Notes on a minibinder against a muconolactone isomerase domain-containing protein

The target is a muconolactone isomerase domain-containing protein.

Target sequence: MQYIVITRRRSEKFSDSEYTPERLAAETAAVRKLYGEGIVRHIWHRGDVGGACLLLEVESEDGVKSALDRLPLFGLGMQEAVSIVPLAPYRGFATE

Starting binder: MSELVERVMRELGVSEEVVKNFSEDEFRAAMREIEARLREEGASAEDWADFYIYMGYLKKKYLRR

The predicted pose of the binder on its target:
Amino acid sequence: MQYIVITRRRSEKFSDSEYTPERLAAETAAVRKLYGEGIVRHIWHRGDVGGACLLLEVESEDGVKSALDRLPLFGLGMQEAVSIVPLAPYRGFATE
Amino acid sequence: MSELVERVMRELGVSEEVVKNFSEDEFRAAMREIEARLREEGASAEDWADFYIYMGYLKKKYLRR
């Protein structure tokens, strides 16, 4: 089952200096691991504020939470999910 | 978990039992101390990821919102 997750940086609690090269590299490594496992299908940086849009392949909203808990910035409370949207296939494609 | 992360945390006395009793400020201070040590030891990106995932787990478990 697929989910869109919209995240944001918690810039009101964490200054830009707390998003250190080590923390960001750890985040990248964790995302790459989830991508290789097929859990993260796509990820984009948001163009409006600091954050990401993720397409996740998981079984449930609990699966979304479990995946986000494997991301360093989420574990540290430096990013948070602002929207979790379960997806269904576009019905217009099913006739073929 | 990374053997390096486990060793550094043990040497600095930051066990799960200790973190259980941390304030938010003590948690942040421990984070900085461990980060400084891991940087000194030349930790890999995988070591850093293991550390942050584990500390995030401990924070969620013991330092409730």
């Amino acid at each position: 089952m697929q989910y869109i997750v919209i995240t944001r940086r918690r810039s009101e609690k964490f200054s830009d200096s707390e998003y250190t090269p080590e923390r960001l590299a750890a985040e990248t490594a964790a995302v790459r691991k989830l991508y290789g496992e097929g859990i993260v299908r796509h990820i984009w940086h948001r163009g409006d504020v600091g954050g990401a849009c993720l397409l996740l392949e998981v079984e449930s909203e609990d699966g979304v939470k479990s995946a986000l808990d494997r991301l360093p910035l989420f574990g540290l409370g430096m990013q948070e999910a602002v929207s979790i949207v379960p997806l269904a296939p576009y019905r217009g494609f099913a006739t073929e | 978990m990374s053997e390096l992360v486990e060793r550094v945390m043990r040497e600095l006395g930051v066990s799960e039992e200790v973190v259980k009793n941390f304030s938010e400020d003590e948690f942040r201070a421990a984070m900085r101390e461990i980060e400084a040590r891991l940087r000194e030891e030349g930790a890999s990106a995988e070591d850093w990821a293991d550390f942050y995932i584990y500390m995030g787990y401990l924070k969620k478990k013991y330092l409730r919102r």

All structures and effects on binding here are computed predictions, not measurements.

The first variant makes E35R in the binder's third helix, where Glu35 forms a salt bridge with target Arg23. The modeled complex suggests that E35R loosens binding relative to the starting design. No reliable binding pose emerges, so new contacts cannot be read. Reversing the charge probably turns an attraction to Arg23 into a repulsion.

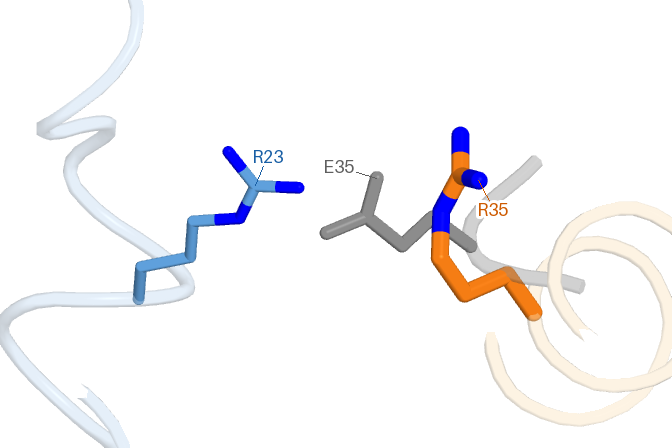
E35R beside target Arg23, with the old side chain in gray, the new one in orange and the target in blue. In every panel, a dashed line is a polar contact in that particular model; the text goes by what most predictions agree on, which may be fewer bonds.

E35N replaces the same partner of target Arg23 with a shorter, neutral amide. This binder is a weaker predicted hit than the starting design. Its placement is again uncertain, but the result suggests that losing the glutamate is costly even without adding a positive charge.

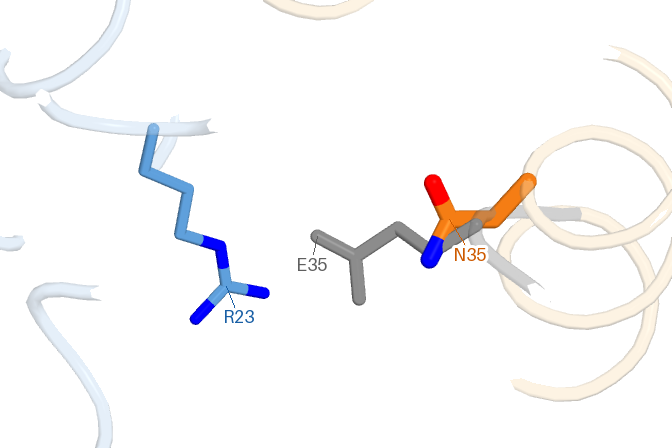
E35N beside target Arg23.

W48Y changes a tryptophan in the binder's fourth helix that rests against target Glu22. The predicted effect on binding is strongly positive, and this variant becomes the current lead. Tyr48 still lies against Glu22, while binder Ala45 and Glu46 now meet target Ala25 and Ala29, respectively. Binder Lys59 loses its hydrogen bond to the backbone of target Leu76. The smaller ring may let this end of the helix settle closer to the target's small alanine side chains.

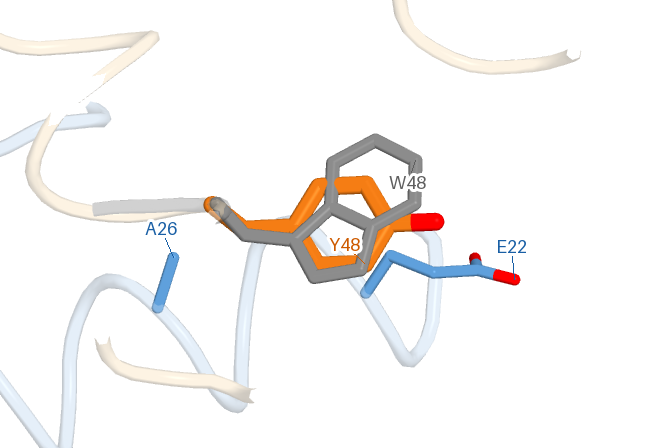
W48Y with target Glu22 and Ala26.

E35N is tried again, now alongside Tyr48, removing the salt bridge to target Arg23. Following this substitution, the complex is predicted to be less stable than with the current lead. Binder Asn35 and Tyr48 both hydrogen bond to target Glu22, and binder Met31 loses contact with target Leu76. The new hydrogen bonds apparently do not make up for the lost charge pair and hydrophobic contact.

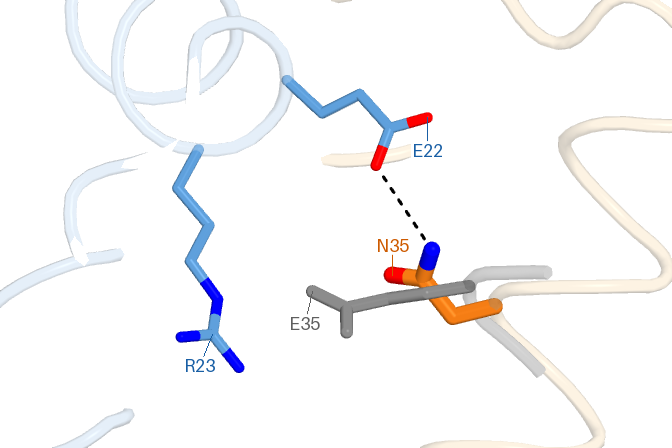
E35N with target Glu22 and Arg23.

K59Q alters a fourth-helix lysine that only grazes target Gly75 and Leu76. With K59Q in place, the binder is predicted to roughly match the current lead, and the substitution is not kept. Gln59 sits just as loosely against those residues, so exchanging one long polar side chain for another seems to offer this patch nothing new.

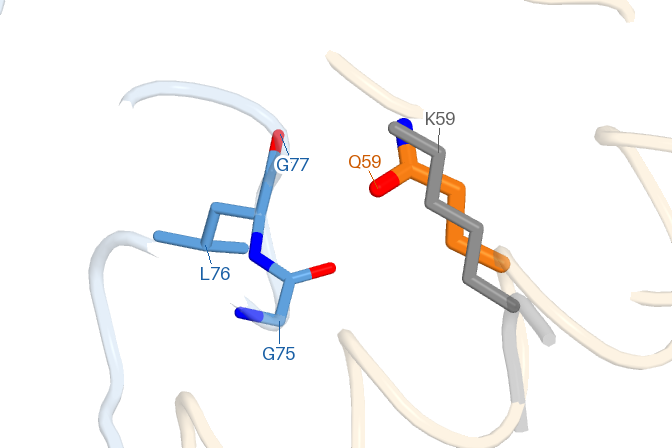
K59Q with target Gly75, Leu76 and Gly77.

The next variant combines E33R and K59L. Binder Glu33, in the third helix, has no consistent target contact, and Lys59 skims target Gly75 and Leu76. The computed verdict is beneficial, and both substitutions join W48Y in the current lead. Arg33 finds no lasting partner, whereas Leu59 packs against target Leu76. That hydrophobic pairing is the likelier source of the gain, although neither substitution is tested alone.

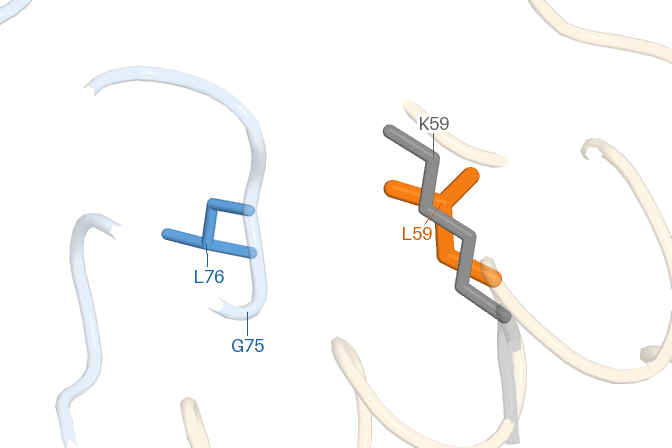
K59L with target Gly75 and Leu76.

G56T adds a branched side chain where the binder's fourth helix passes close to target Gly75 and Leu76 with little contact. The modeled complex suggests that G56T greatly loosens binding versus the current lead. Thr56 presses on Gly75 and hydrogen bonds to its backbone, but binder Ile53 loses its contacts with target Arg70 and Pro72. The added bulk probably acts as a wedge, gaining a local interaction at the expense of packing a helical turn away.

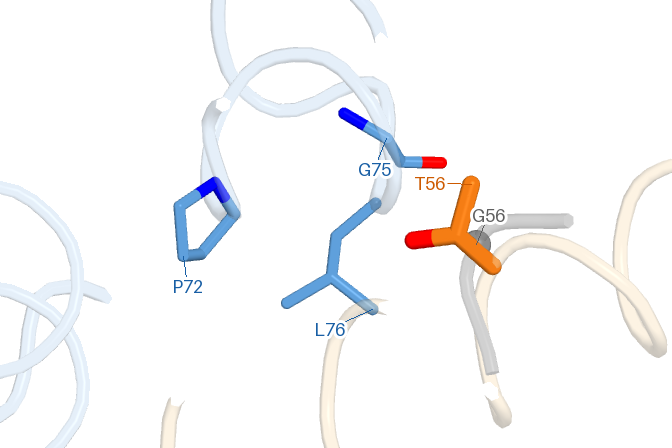
G56T with target Pro72, Gly75 and Leu76.

E35W and Y48N together replace the binder's salt bridge partner for target Arg23 and the ring lying on target Glu22. This binder is a far weaker predicted hit than the current lead. It has no dependable pose to inspect. Loss of the charge pair and loss of aromatic packing are both plausible causes, and this variant cannot separate them.

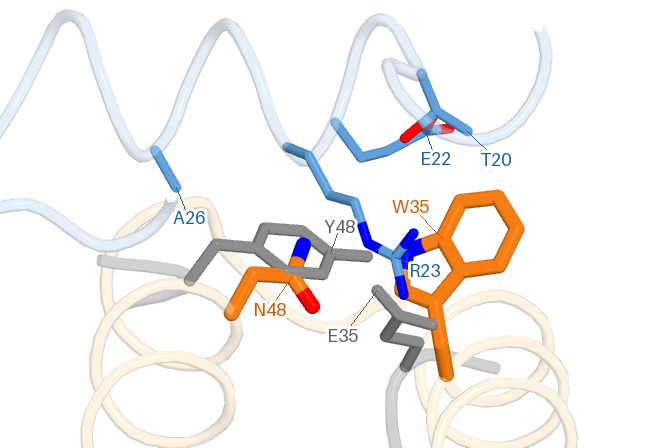
Y48N and E35W with target Thr20, Glu22, Arg23 and Ala26.

A36R is paired with I53Y. Binder Ala36, in the third helix, makes no regular contact, while Ile53, in the fourth, sits against target Arg70 and Pro72. The predicted effect on binding is strongly negative relative to the current lead. Arg36 remains unengaged, and Tyr53 touches target Asp69 and Arg70 but no longer Pro72. A large ring may fit beside the proline less well than isoleucine does, though a cost from A36R cannot be excluded.

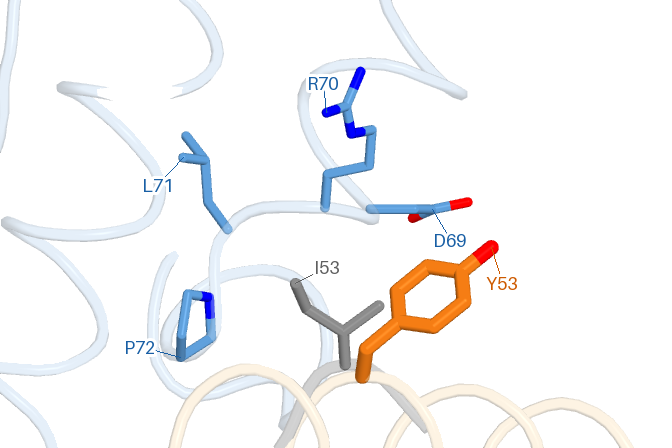
I53Y with target Asp69, Arg70, Leu71 and Pro72.

Y52Q and I53F change neighbors in the fourth helix. Binder Tyr52 spans target Arg23, Ala26, Pro72 and Leu76, and Ile53 meets Arg70 and Pro72. Following these substitutions, the modeled complex is much less stable than the current lead's. Gln52 keeps the tyrosine's partners except Ala26, and Phe53 retains only Arg70. Binder Glu24 gains a salt bridge to target Lys13, and binder Glu35 gains packing against Arg23. Thinner hydrophobic contact with Ala26 and Pro72 probably outweighs these additions, with each substitution's share unknown.

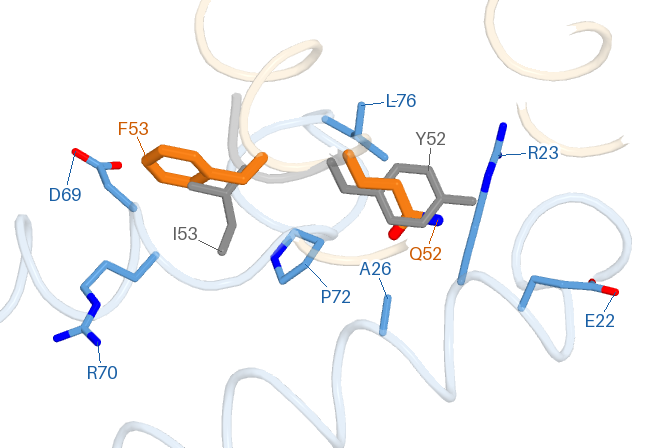
Y52Q and I53F with target Arg23, Ala26, Arg70, Pro72 and Leu76.

A45I enlarges a fourth-helix alanine that touches target Ala25. With A45I in place, the binder is expected to perform about as well as the current lead, which stays unchanged. Ile45 still meets Ala25, and binder Arg28 picks up target Phe14, but binder Glu46 and Ala49 lose target Ala29 and Ala26, respectively. The gains and losses appear to cancel.

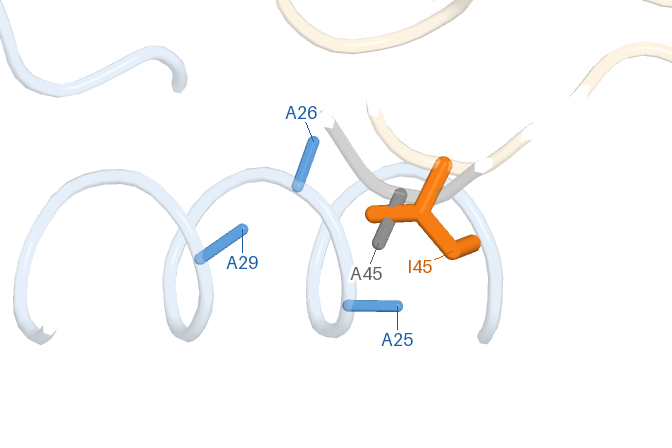
A45I with target Ala25, Ala26 and Ala29.

E35D and K60G alter two salt-bridging residues: binder Glu35 pairs with target Arg23, and Lys60, in the binder's fourth helix, with target Asp69. Against the current lead, the computed verdict is strongly detrimental. The binder cannot be placed with confidence. Aspartate keeps the charge but may lack the reach, while glycine removes a charged side chain and may weaken the helix. Either or both could be responsible.

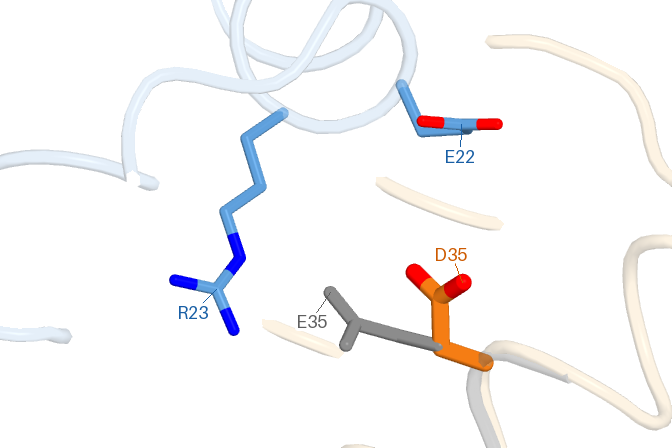
E35D laid onto the earlier design's pose, with target Glu22 and Arg23.

G56H and K60R replace the binder glycine beside target Gly75 and Leu76 and the lysine paired with target Asp69. The modeled complex suggests much looser binding than with the current lead. His56 lies against Asp69 and Gly75, while Arg60 hardly reaches Asp69. Binder Ile53 comes away from target Pro72, and binder Leu59 from Leu76. The resemblance to G56T points to crowding at position 56, although the lost salt bridge may also matter.

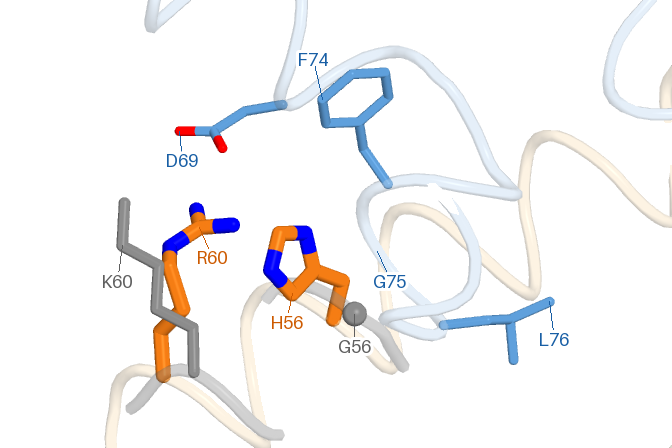
G56H and K60R with target Asp69, Phe74, Gly75 and Leu76.

R39E and R64E reverse two binder charges. Arg39, in the third helix, forms a salt bridge with target Glu22. Arg64, in a loop, hydrogen bonds to the backbone of target Leu76 and sits near the like charge of target Arg10. This binder is a predicted hit comparable to the current lead and is not carried forward. Glu39 now lies near the negative Glu22, Glu64 has no stable contact, and binder Lys60 gains contact with target Gly75. Relieving one repulsion may offset creating another, or both positions may simply matter little.

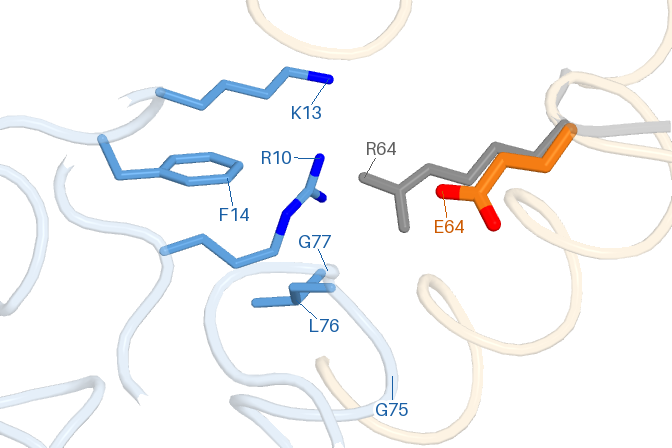
R64E with target Arg10, Lys13, Phe14, Gly75, Leu76 and Gly77.

E35W is now made alone, putting a bulky aromatic in place of the glutamate paired with target Arg23. Its predicted effect on binding is strongly negative relative to the current lead. No trustworthy pose results. The substitution is thus damaging without Y48N, and every replacement so far fits the idea that Arg23 needs a partner with glutamate's charge and length.

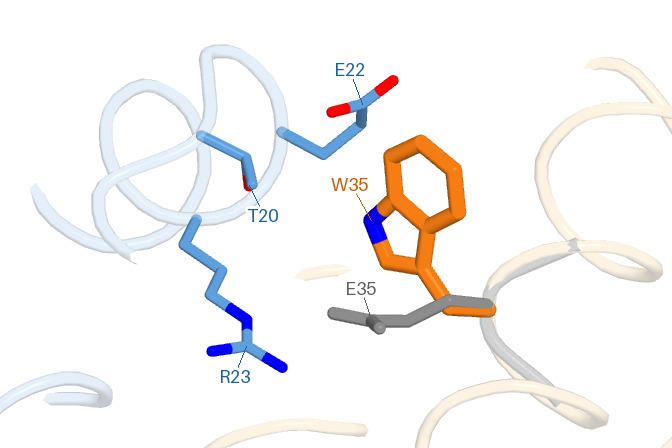
E35W laid onto the earlier design's pose, with target Thr20, Glu22 and Arg23.

A45I returns with Y52M, changing the binder alanine on target Ala25 and the tyrosine across target Arg23, Ala26, Pro72 and Leu76. Following these substitutions, the complex is predicted to be less stable than the current lead's. Ile45 holds Ala25, Met52 keeps all the tyrosine's partners but Ala26, and binder Glu46 loses target Ala29. Binder Glu24 and Arg28 gain polar contacts with target Lys13, and binder Phe27 reaches Leu76. Since A45I alone is about neutral, Y52M is the likely cause, perhaps because a flexible chain covers this surface less fully than a ring.

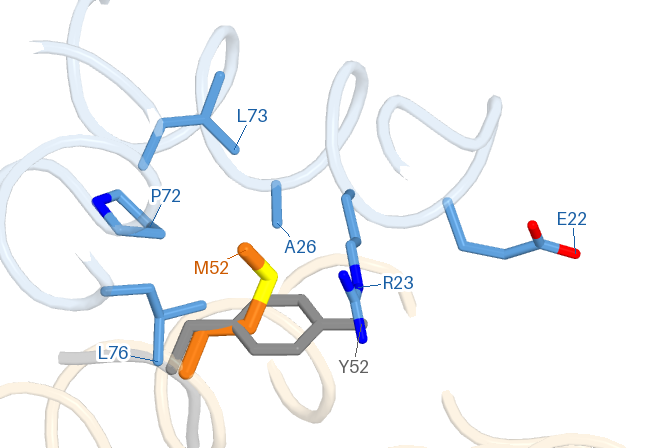
Y52M with target Arg23, Ala26, Pro72 and Leu76.

A45G removes the methyl group that binder Ala45 sets against target Ala25. With A45G in place, the modeled binder appears to underperform the current lead. Gly45 only brushes target Ala25, Ala26 and Ala29, though binder Tyr48 gains contact with Ala26. Alanine and isoleucine both supply a nonpolar contact that glycine lacks, and glycine may also make the helix less stable.

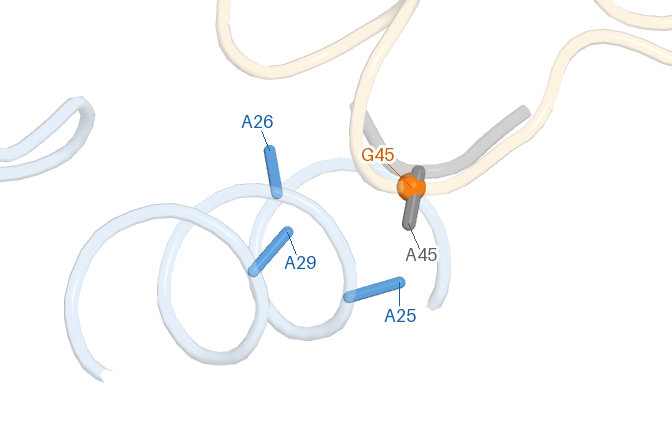
A45G with target Ala25, Ala26 and Ala29.

R28W replaces a third-helix arginine that, in the current lead, makes only glancing contact with target Lys13. The computed verdict is beneficial, and this variant becomes the current lead. Trp28 nestles against target Phe14, Leu76 and Met78. Its broad indole ring probably suits this hydrophobic cluster better than a charged side chain does.

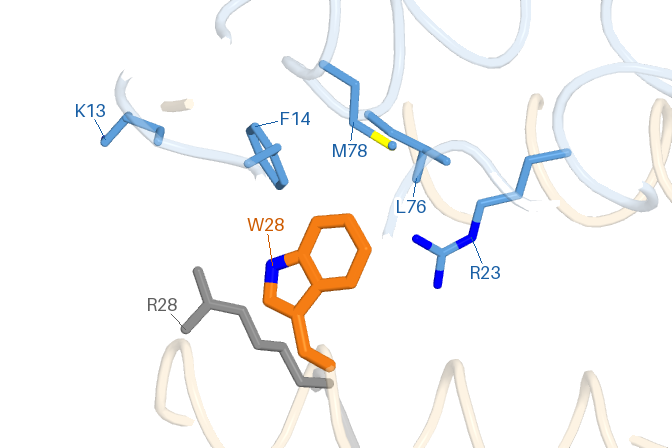
R28W with target Lys13, Phe14, Arg23, Leu76 and Met78.

The best design overall carries R28W, E33R, W48Y and K59L. It is predicted to bind far better than the starting design, with a confidently modeled interface.

Final binder: MSELVERVMRELGVSEEVVKNFSEDEFWAAMRRIEARLREEGASAEDYADFYIYMGYLLKKYLRR

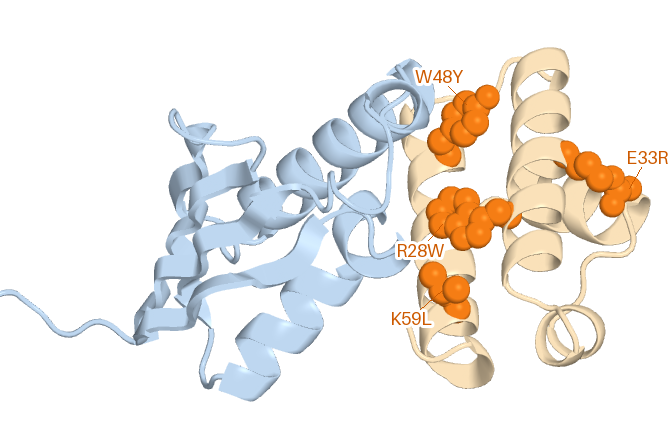
The whole final complex, with the target in pale blue, the binder in pale orange and the side chains that differ from the start as orange spheres.

The predictions favor a binder that surrounds target Leu76 with hydrophobic side chains: Met31, Tyr52, Leu59 and Trp28, which also covers target Phe14 and Met78. The benefit of Leu59 is inferred, since it arrives together with Arg33. Along the binder's fourth helix, they favor tyrosine over tryptophan at 48, alanine or isoleucine at 45, and glycine at 56, where the target seems to leave little room. Tyr52 reaching target Ala26 and Ile53 resting on target Pro72 also look worth keeping, on the evidence of paired substitutions.

Among the binder's charged positions, the clearest predicted preference is for glutamate at 35, opposite target Arg23. Lys60 opposite target Asp69 may help but is never changed alone, and the bridge from Arg39 to target Glu22 appears dispensable, at least alongside R64E. The predictions argue against replacing Glu35, putting glycine at 45, removing the ring at 52, placing an aromatic at 53 or adding bulk at 56, even where the substitution brings new contacts of its own.